A minibinder against zebrafish eIF3 subunit K

The target is subunit K of eukaryotic translation initiation factor 3 from Danio rerio, part of a complex that helps start protein synthesis. Its site is mostly helical and mixes hydrophobic side chains with polar and charged ones.

Target sequence: MATTFEQMRANVGKLLRGIDRYNPENLATLERYVDTQARENAYDLEANLAVLKLYQFNLAYFQTTVTAQILLKALTNLPHTDFTLCKCMIDQTHQEERPIRQILYLGNLLETCHFQSFWASLEENRDLIDGITGFEESVRKFICHVVGITYQNIEYRLLAEMLGDPLDTQVKVWMNKYGWTENEDGQIFIHNQEESVKPKNIVEKIDFESVSSIMATSQ

Starting binder, 79 residues: SEEKLKLFDQIFLIFLKVFRNRKKGNYEIRIIIEDDSGREFEFTSISTKEKIIKAKEKIEQVFEENNVRKARIEVIKLQ

Computed backbone of the complex, before any changes:
Amino acid sequence: MATTFEQMRANVGKLLRGIDRYNPENLATLERYVDTQARENAYDLEANLAVLKLYQFNLAYFQTTVTAQILLKALTNLPHTDFTLCKCMIDQTHQEERPIRQILYLGNLLETCHFQSFWASLEENRDLIDGITGFEESVRKFICHVVGITYQNIEYRLLAEMLGDPLDTQVKVWMNKYGWTENEDGQIFIHNQEESVKPKNIVEKIDFESVSSIMATSQ
Amino acid sequence: SEEKLKLFDQIFLIFLKVFRNRKKGNYEIRIIIEDDSGREFEFTSISTKEKIIKAKEKIEQVFEENNVRKARIEVIKLQ
């Protein structure tokens, strides 16, 4: 039983072979695939980068909504550097206007681990994540990853603030998921979890290093 | 063709680097490259004259370095 994403993934893979990834006739199909990823909580960075490359070569085809979806999906894959790579492939003038400017601000807060500020800013801009299924859960998963490698013990209230959980509906769920235990003083003992995040393939690493070099030169 | 893919990737990086801080402009560059089967691929941007000339010069250098024969670059001033 294949999801819509899985059905489209095979066709998109064929469309992206060789130089056909630079063919703007495929753009409408790729853009629908981006929307499918957002709605089904699926992710295909290679296809999303192909869209951004096509926009760079065909500026008149730029779609703000699609670009916002690509950026937000890249944030669901933190701590991987996908978001920075996508950002580097977006024209500067588009980065300076809403909604992209605000998404980049949110991404910076996550990447620098300013989680309380992230939730505050997201609350002021909740429309940005409309249609991105599972976005907040993915962010909380990333926050728990950071907590798991940073702390041996963390105060319950601090963890709740980091998870953006004012109604106290999330903390215990995430504690149970990672096997974190609470003592009577409101301290949560953090068990080291085995790291399951795998490195990116070599092709993506090479492309990222090229784009990062351009970014470093330009500042 | 692997050679054409590398060529397109090189042109993409030039576009990204030259047009990184794109200013509004009234010049259009169009780069048309024919693959071995006769298909044409078109790459376009609109920017200032200075950035368009810079991109054109860099792309011409890439064409020379890669012995590209079936390609053209068009620059048009817009109204």

The binder meets the site mainly through its first helix, the following loop and its second strand. All structures and outcomes here are computed, and none has been tested by experiment. Each mutant is made from the best design so far and compared with it.

The first mutant has phenylalanine in place of Leu16, a first-helix residue resting on target Gln56. In this variant, predicted recognition of the target is intact. The ring lies against target Cys88 and Met89 instead, apparently an even trade, and is not retained.

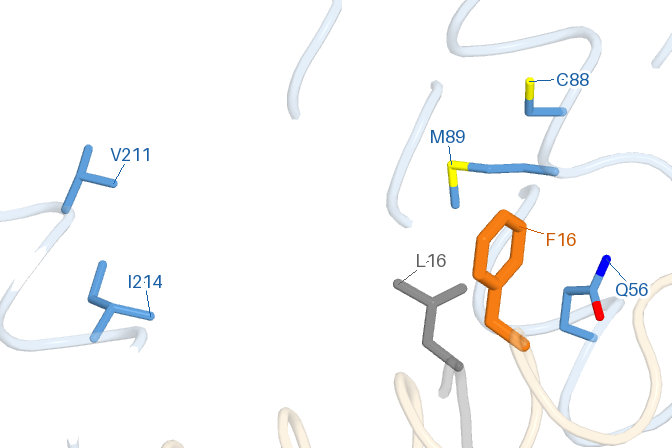
Phenylalanine (orange) in place of Leu16 (gray), with target Gln56, Cys88 and Met89 (blue). Here and below, any dashes link polar atoms that lie close in one sampled model; only those that persist from model to model count as bonds in the text.

Consider methionine in place of Asp9, which hydrogen-bonds from the same helix to target Tyr22. Predicted affinity is greatly lowered. The mutant cannot be placed reliably on the target, so the loss of a polar partner for Tyr22 is only a plausible cause.

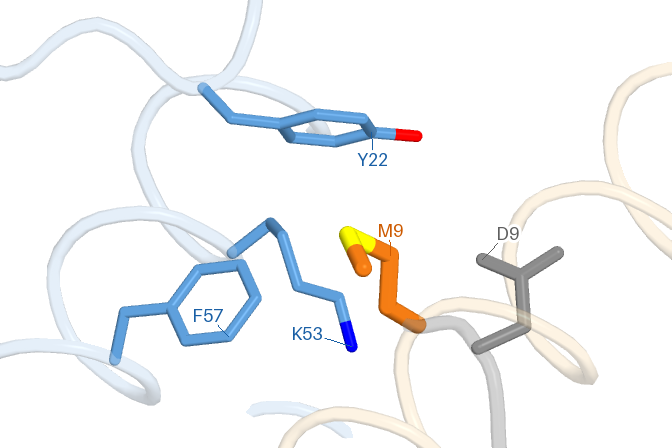
Methionine in place of Asp9, with target Tyr22, Lys53 and Phe57.

The next mutant has asparagine in place of Ser45 and glycine in place of Ala71, strand residues with no stable hold on the target. Computed affinity rises slightly, and both swaps carry forward. Asn45 grazes target Gln56 and Leu59, Gly71 makes no lasting contact, and binder Arg22 exchanges packing against target Leu59 for a hydrogen bond to Thr93. Neither swap can be credited alone.

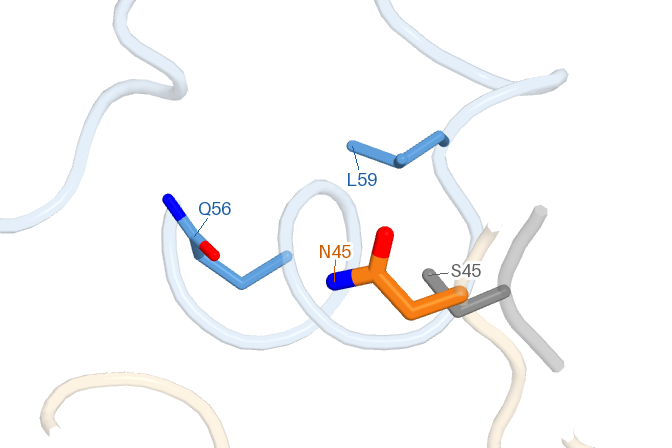
Asparagine in place of Ser45, with target Gln56 and Leu59.

Three swaps come together: tyrosine in place of Phe8, which lies against target Ile19 and Tyr22; isoleucine in place of Arg20, which meets target Met215; and leucine in place of Thr44, which hydrogen-bonds to the backbone of target Phe57. Should these be made, recognition is expected to deteriorate sharply. No dependable binding arrangement emerges. A buried hydroxyl at position 8 or a missing one at 44 could be costly, but the causes cannot be separated.

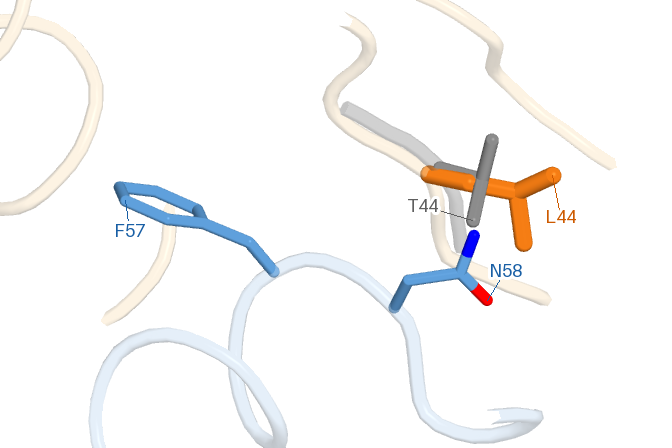
Leucine in place of Thr44, with target Phe57 and Asn58.

Next come methionine in place of Leu16, now only skimming target Gln56, Cys88, Met89 and Ile214, and arginine in place of Lys17, which brushes target Thr217 and Ser218. The computed verdict is neutral, and the pair is set aside. Met16 settles against Gln56 and Met89, but binder Leu5 leaves target Gly18 and Ile19, perhaps offsetting any benefit.

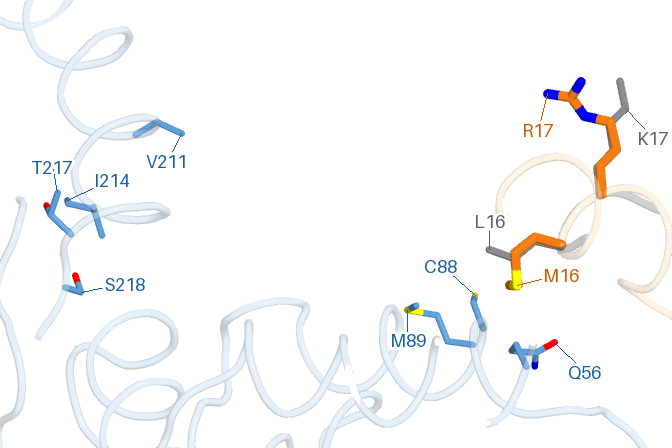
Methionine and arginine in place of Leu16 and Lys17, with target Gln56, Met89 and Thr217.

Loop residue Arg22 forms a salt bridge with target Asp91 and a hydrogen bond with Thr93. In the variant with isoleucine in its place, predicted recognition is poorer. Isoleucine only brushes these residues, and its inability to supply a charge or a side-chain hydrogen bond probably explains the loss.

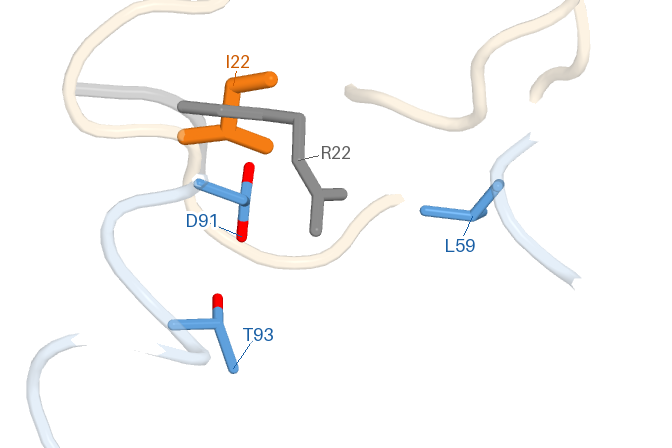
Isoleucine in place of Arg22, with target Leu59, Asp91 and Thr93.

Consider isoleucine in place of Leu16, loosely seated near target Gln56, together with lysine in place of Arg20, which leans on target Met215. Modelled affinity is neither raised nor lowered, and the swaps are dropped. Ile16 meets Gln56 while Lys20 finds no stable partner, suggesting that the Met215 contact is worth little.

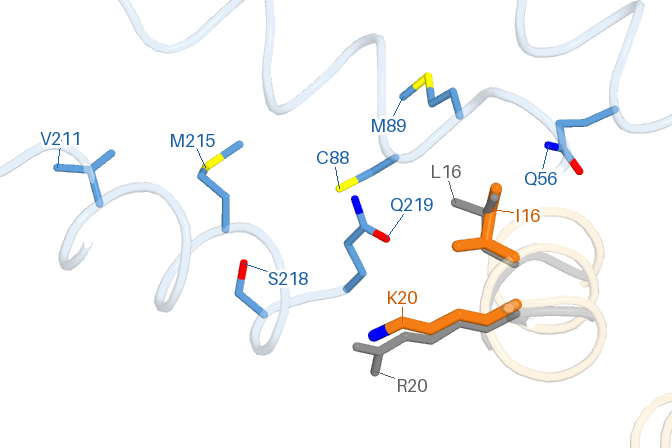
Isoleucine and lysine in place of Leu16 and Arg20, with target Gln56, Met89 and Met215.

Another mutant has arginine in place of Lys17 and valine in place of both Ile33 and Glu42. Lys17 skims the target's C-terminal stretch, Ile33 has no persistent contact, and Glu42 grazes target Phe57 and Asn58. Predicted affinity stays level, so none is kept. The swapped residues remain marginal to the interface, and a new salt bridge from binder Asp9 to target Lys53 comes as binder Arg22 loses its hydrogen bond.

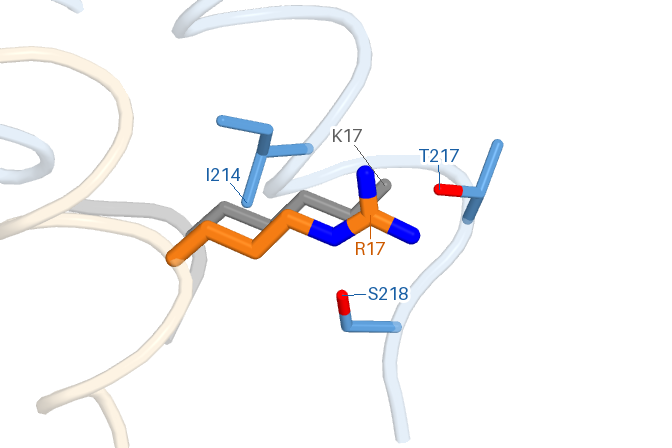
Arginine in place of Lys17, with target Ile214, Thr217 and Ser218.

Lys4, early in the binder's first helix, lightly touches target Ile19. Should leucine take its place, recognition is predicted to improve. Leu4 nestles against Ile19, probably because a branched hydrocarbon covers that nonpolar side chain better than a flexible, charged lysine. This becomes the best design so far.

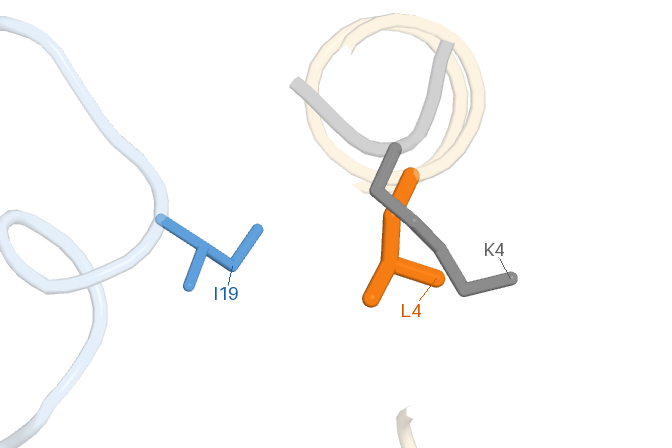
Leucine in place of Lys4, with target Ile19.

Tryptophan in place of Phe8 and leucine in place of Asp9 alter the ring lying on target Ile19 and Tyr22 and the carboxylate bonded to that tyrosine. The computed verdict is a large loss. With no trustworthy pose, the reason is uncertain: the larger ring may not fit, and removing the aspartate has already proved costly by itself.

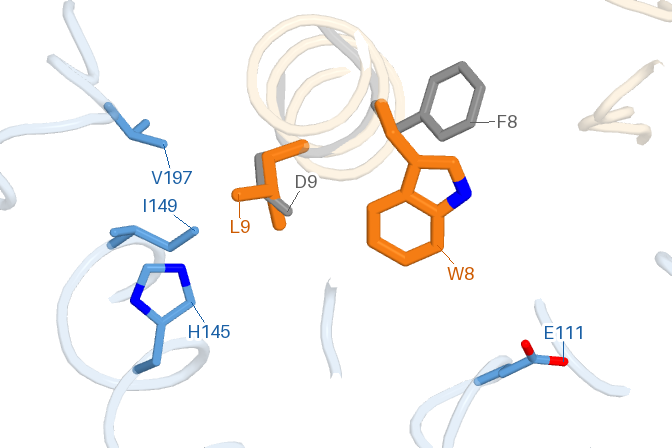
Tryptophan and leucine in place of Phe8 and Asp9, with the earlier binder overlaid on the mutant's pose and target Glu111, His145, Ile149 and Val197 drawn.

Arginine in place of Lys17, which now has no stable contact, is next tried alone. In this variant, modelled recognition is unchanged, and lysine stays. Arg17 reaches target Ile214 and binder Arg20 bonds to target Ser218, while some helix packing is lost. Contacts with the target's C-terminal stretch again seem to bring no net benefit.

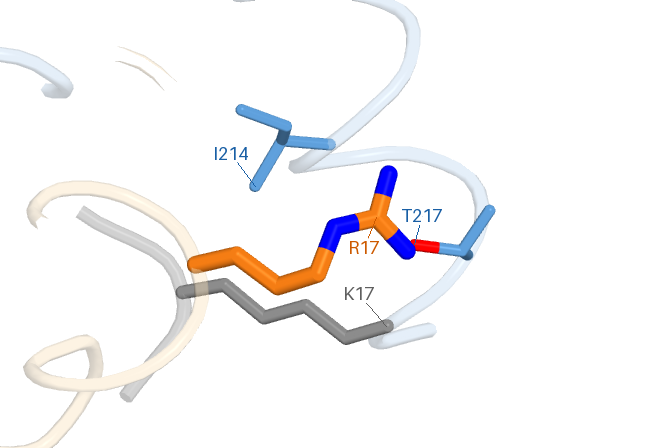
Arginine in place of Lys17, with target Ile214 and Thr217.

Consider valine in place of Phe41, which reaches from the second strand to cover target Ile19, Tyr22 and Asn23. Predicted affinity is steeply lowered. Valine merely grazes Tyr22 and appears too short to fill the ring's space. Binder Arg39 also shifts its salt bridge from target Asp20 to Glu25.

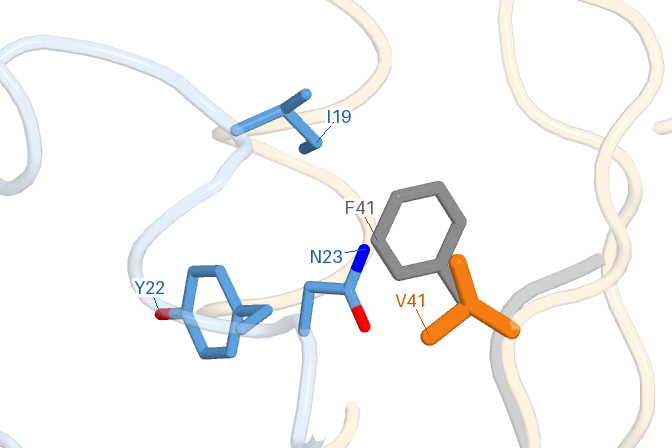
Valine in place of Phe41, with target Ile19, Tyr22 and Asn23.

The next mutant has isoleucine in place of Leu5, methionine in place of Leu16 and valine in place of Glu42. Leu5 rests on target Gly18, Ile19 and Tyr22, Leu16 skims target Gln56, Cys88 and Met89, and Glu42 brushes target Phe57. Computed affinity rises, and all three carry forward. Ile5 holds Gly18 and Ile19, Met16 fits against Gln56 and Met89, Val42 stays peripheral, and binder Asp9 gains a salt bridge to target Lys53. Met16 and Val42 each appear in an earlier neutral mutant, so the gain may reflect Ile5 or the combination.

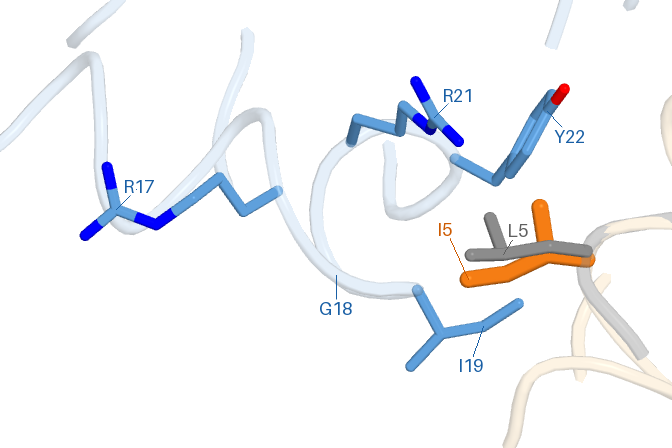
Isoleucine in place of Leu5, with target Gly18, Ile19 and Tyr22.

Binder Leu13 lies in the first helix and by now has no lasting target contact. Should threonine take its place, recognition is expected to continue unaltered. Threonine finds no partner either, which likely explains the indifference, and leucine stays.

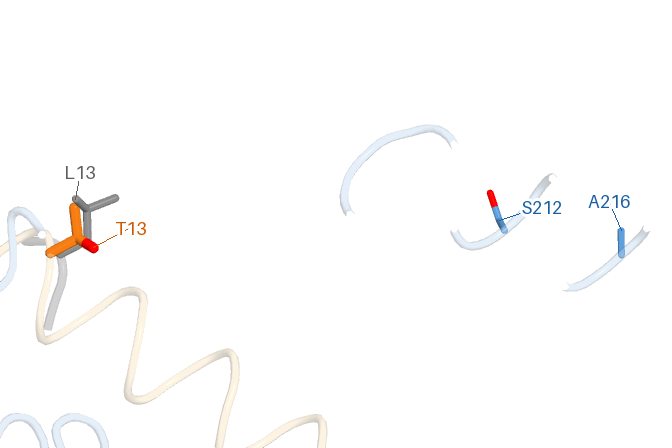
Threonine in place of Leu13, with target Ser212 and Ala216.

Leucine in place of Phe8, isoleucine in place of Met16 and serine in place of Val42 change residues touching, respectively, target Ile19 and Tyr22, Gln56 and Met89, and, faintly, Phe57 and Asn58. The predicted verdict is a heavy loss. Leu8 keeps the ring's partners and Ser42 hydrogen-bonds to Asn58, but Ile16 scarcely reaches Met89, and binder Ile11 and Phe15 come away from Phe57. The helix may sit less well, though no single swap can be blamed.

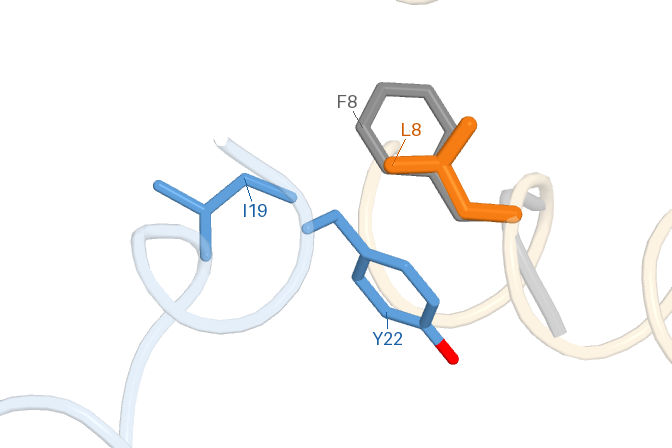
Leucine in place of Phe8, with target Ile19 and Tyr22.

For the mutant with glutamine in place of Ile5, which covers target Gly18 and Ile19, predicted affinity falls slightly. Gln5 keeps both contacts and adds a hydrogen bond to target Arg21. That bond may not repay the cost of stripping water from an amide beside a nonpolar surface, and isoleucine stays.

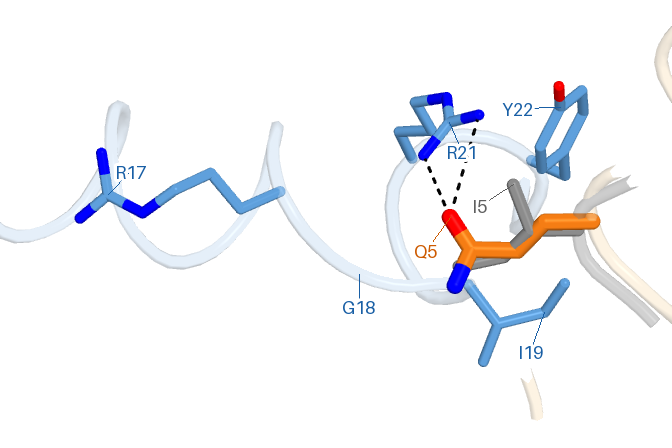
Glutamine in place of Ile5, with target Gly18, Ile19 and Arg21.

The best design overall carries Leu4, Ile5, Met16, Val42, Asn45 and Gly71. It is predicted to bind far better than the starting binder, and its interface is modelled with confidence.

Final sequence: SEELIKLFDQIFLIFMKVFRNRKKGNYEIRIIIEDDSGREFVFTNISTKEKIIKAKEKIEQVFEENNVRKGRIEVIKLQ

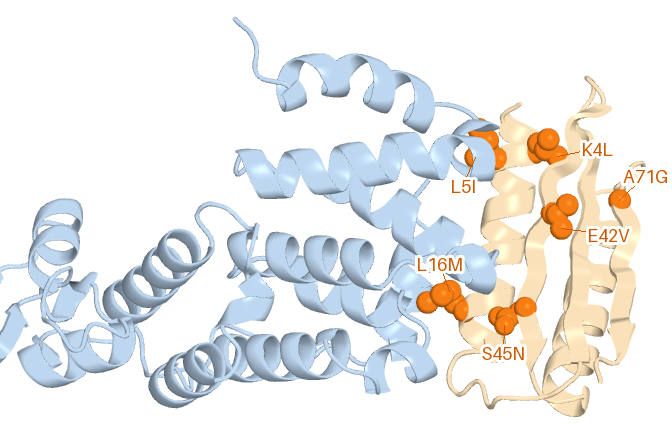
The final complex, with the target pale blue, the binder pale orange and side chains that differ from the start as orange spheres.

The predictions favor hydrophobic cover for two parts of this target. Around target Ile19 and Tyr22, they favor phenylalanine at binder positions 8 and 41, with aliphatic side chains at 4 and 5. The evidence for Phe41 is direct, whereas Phe8 is only ever replaced alongside other swaps. Around target Gln56, Phe57 and Met89, the modelled cover comes from binder Ile11, Phe12, Phe15 and Phe43, none of them varied, and from position 16, which accepts several hydrophobic residues. Binder Thr44 adds a backbone hydrogen bond to Phe57.

The predictions also favor two charged anchors: aspartate at binder position 9 for target Tyr22 and Lys53, and arginine at 22 for target Asp91 and Thr93. They argue against making either anchor hydrophobic, shrinking Phe41 or, more mildly, making position 5 polar, and they offer little reward for reaching toward the target's C-terminal stretch.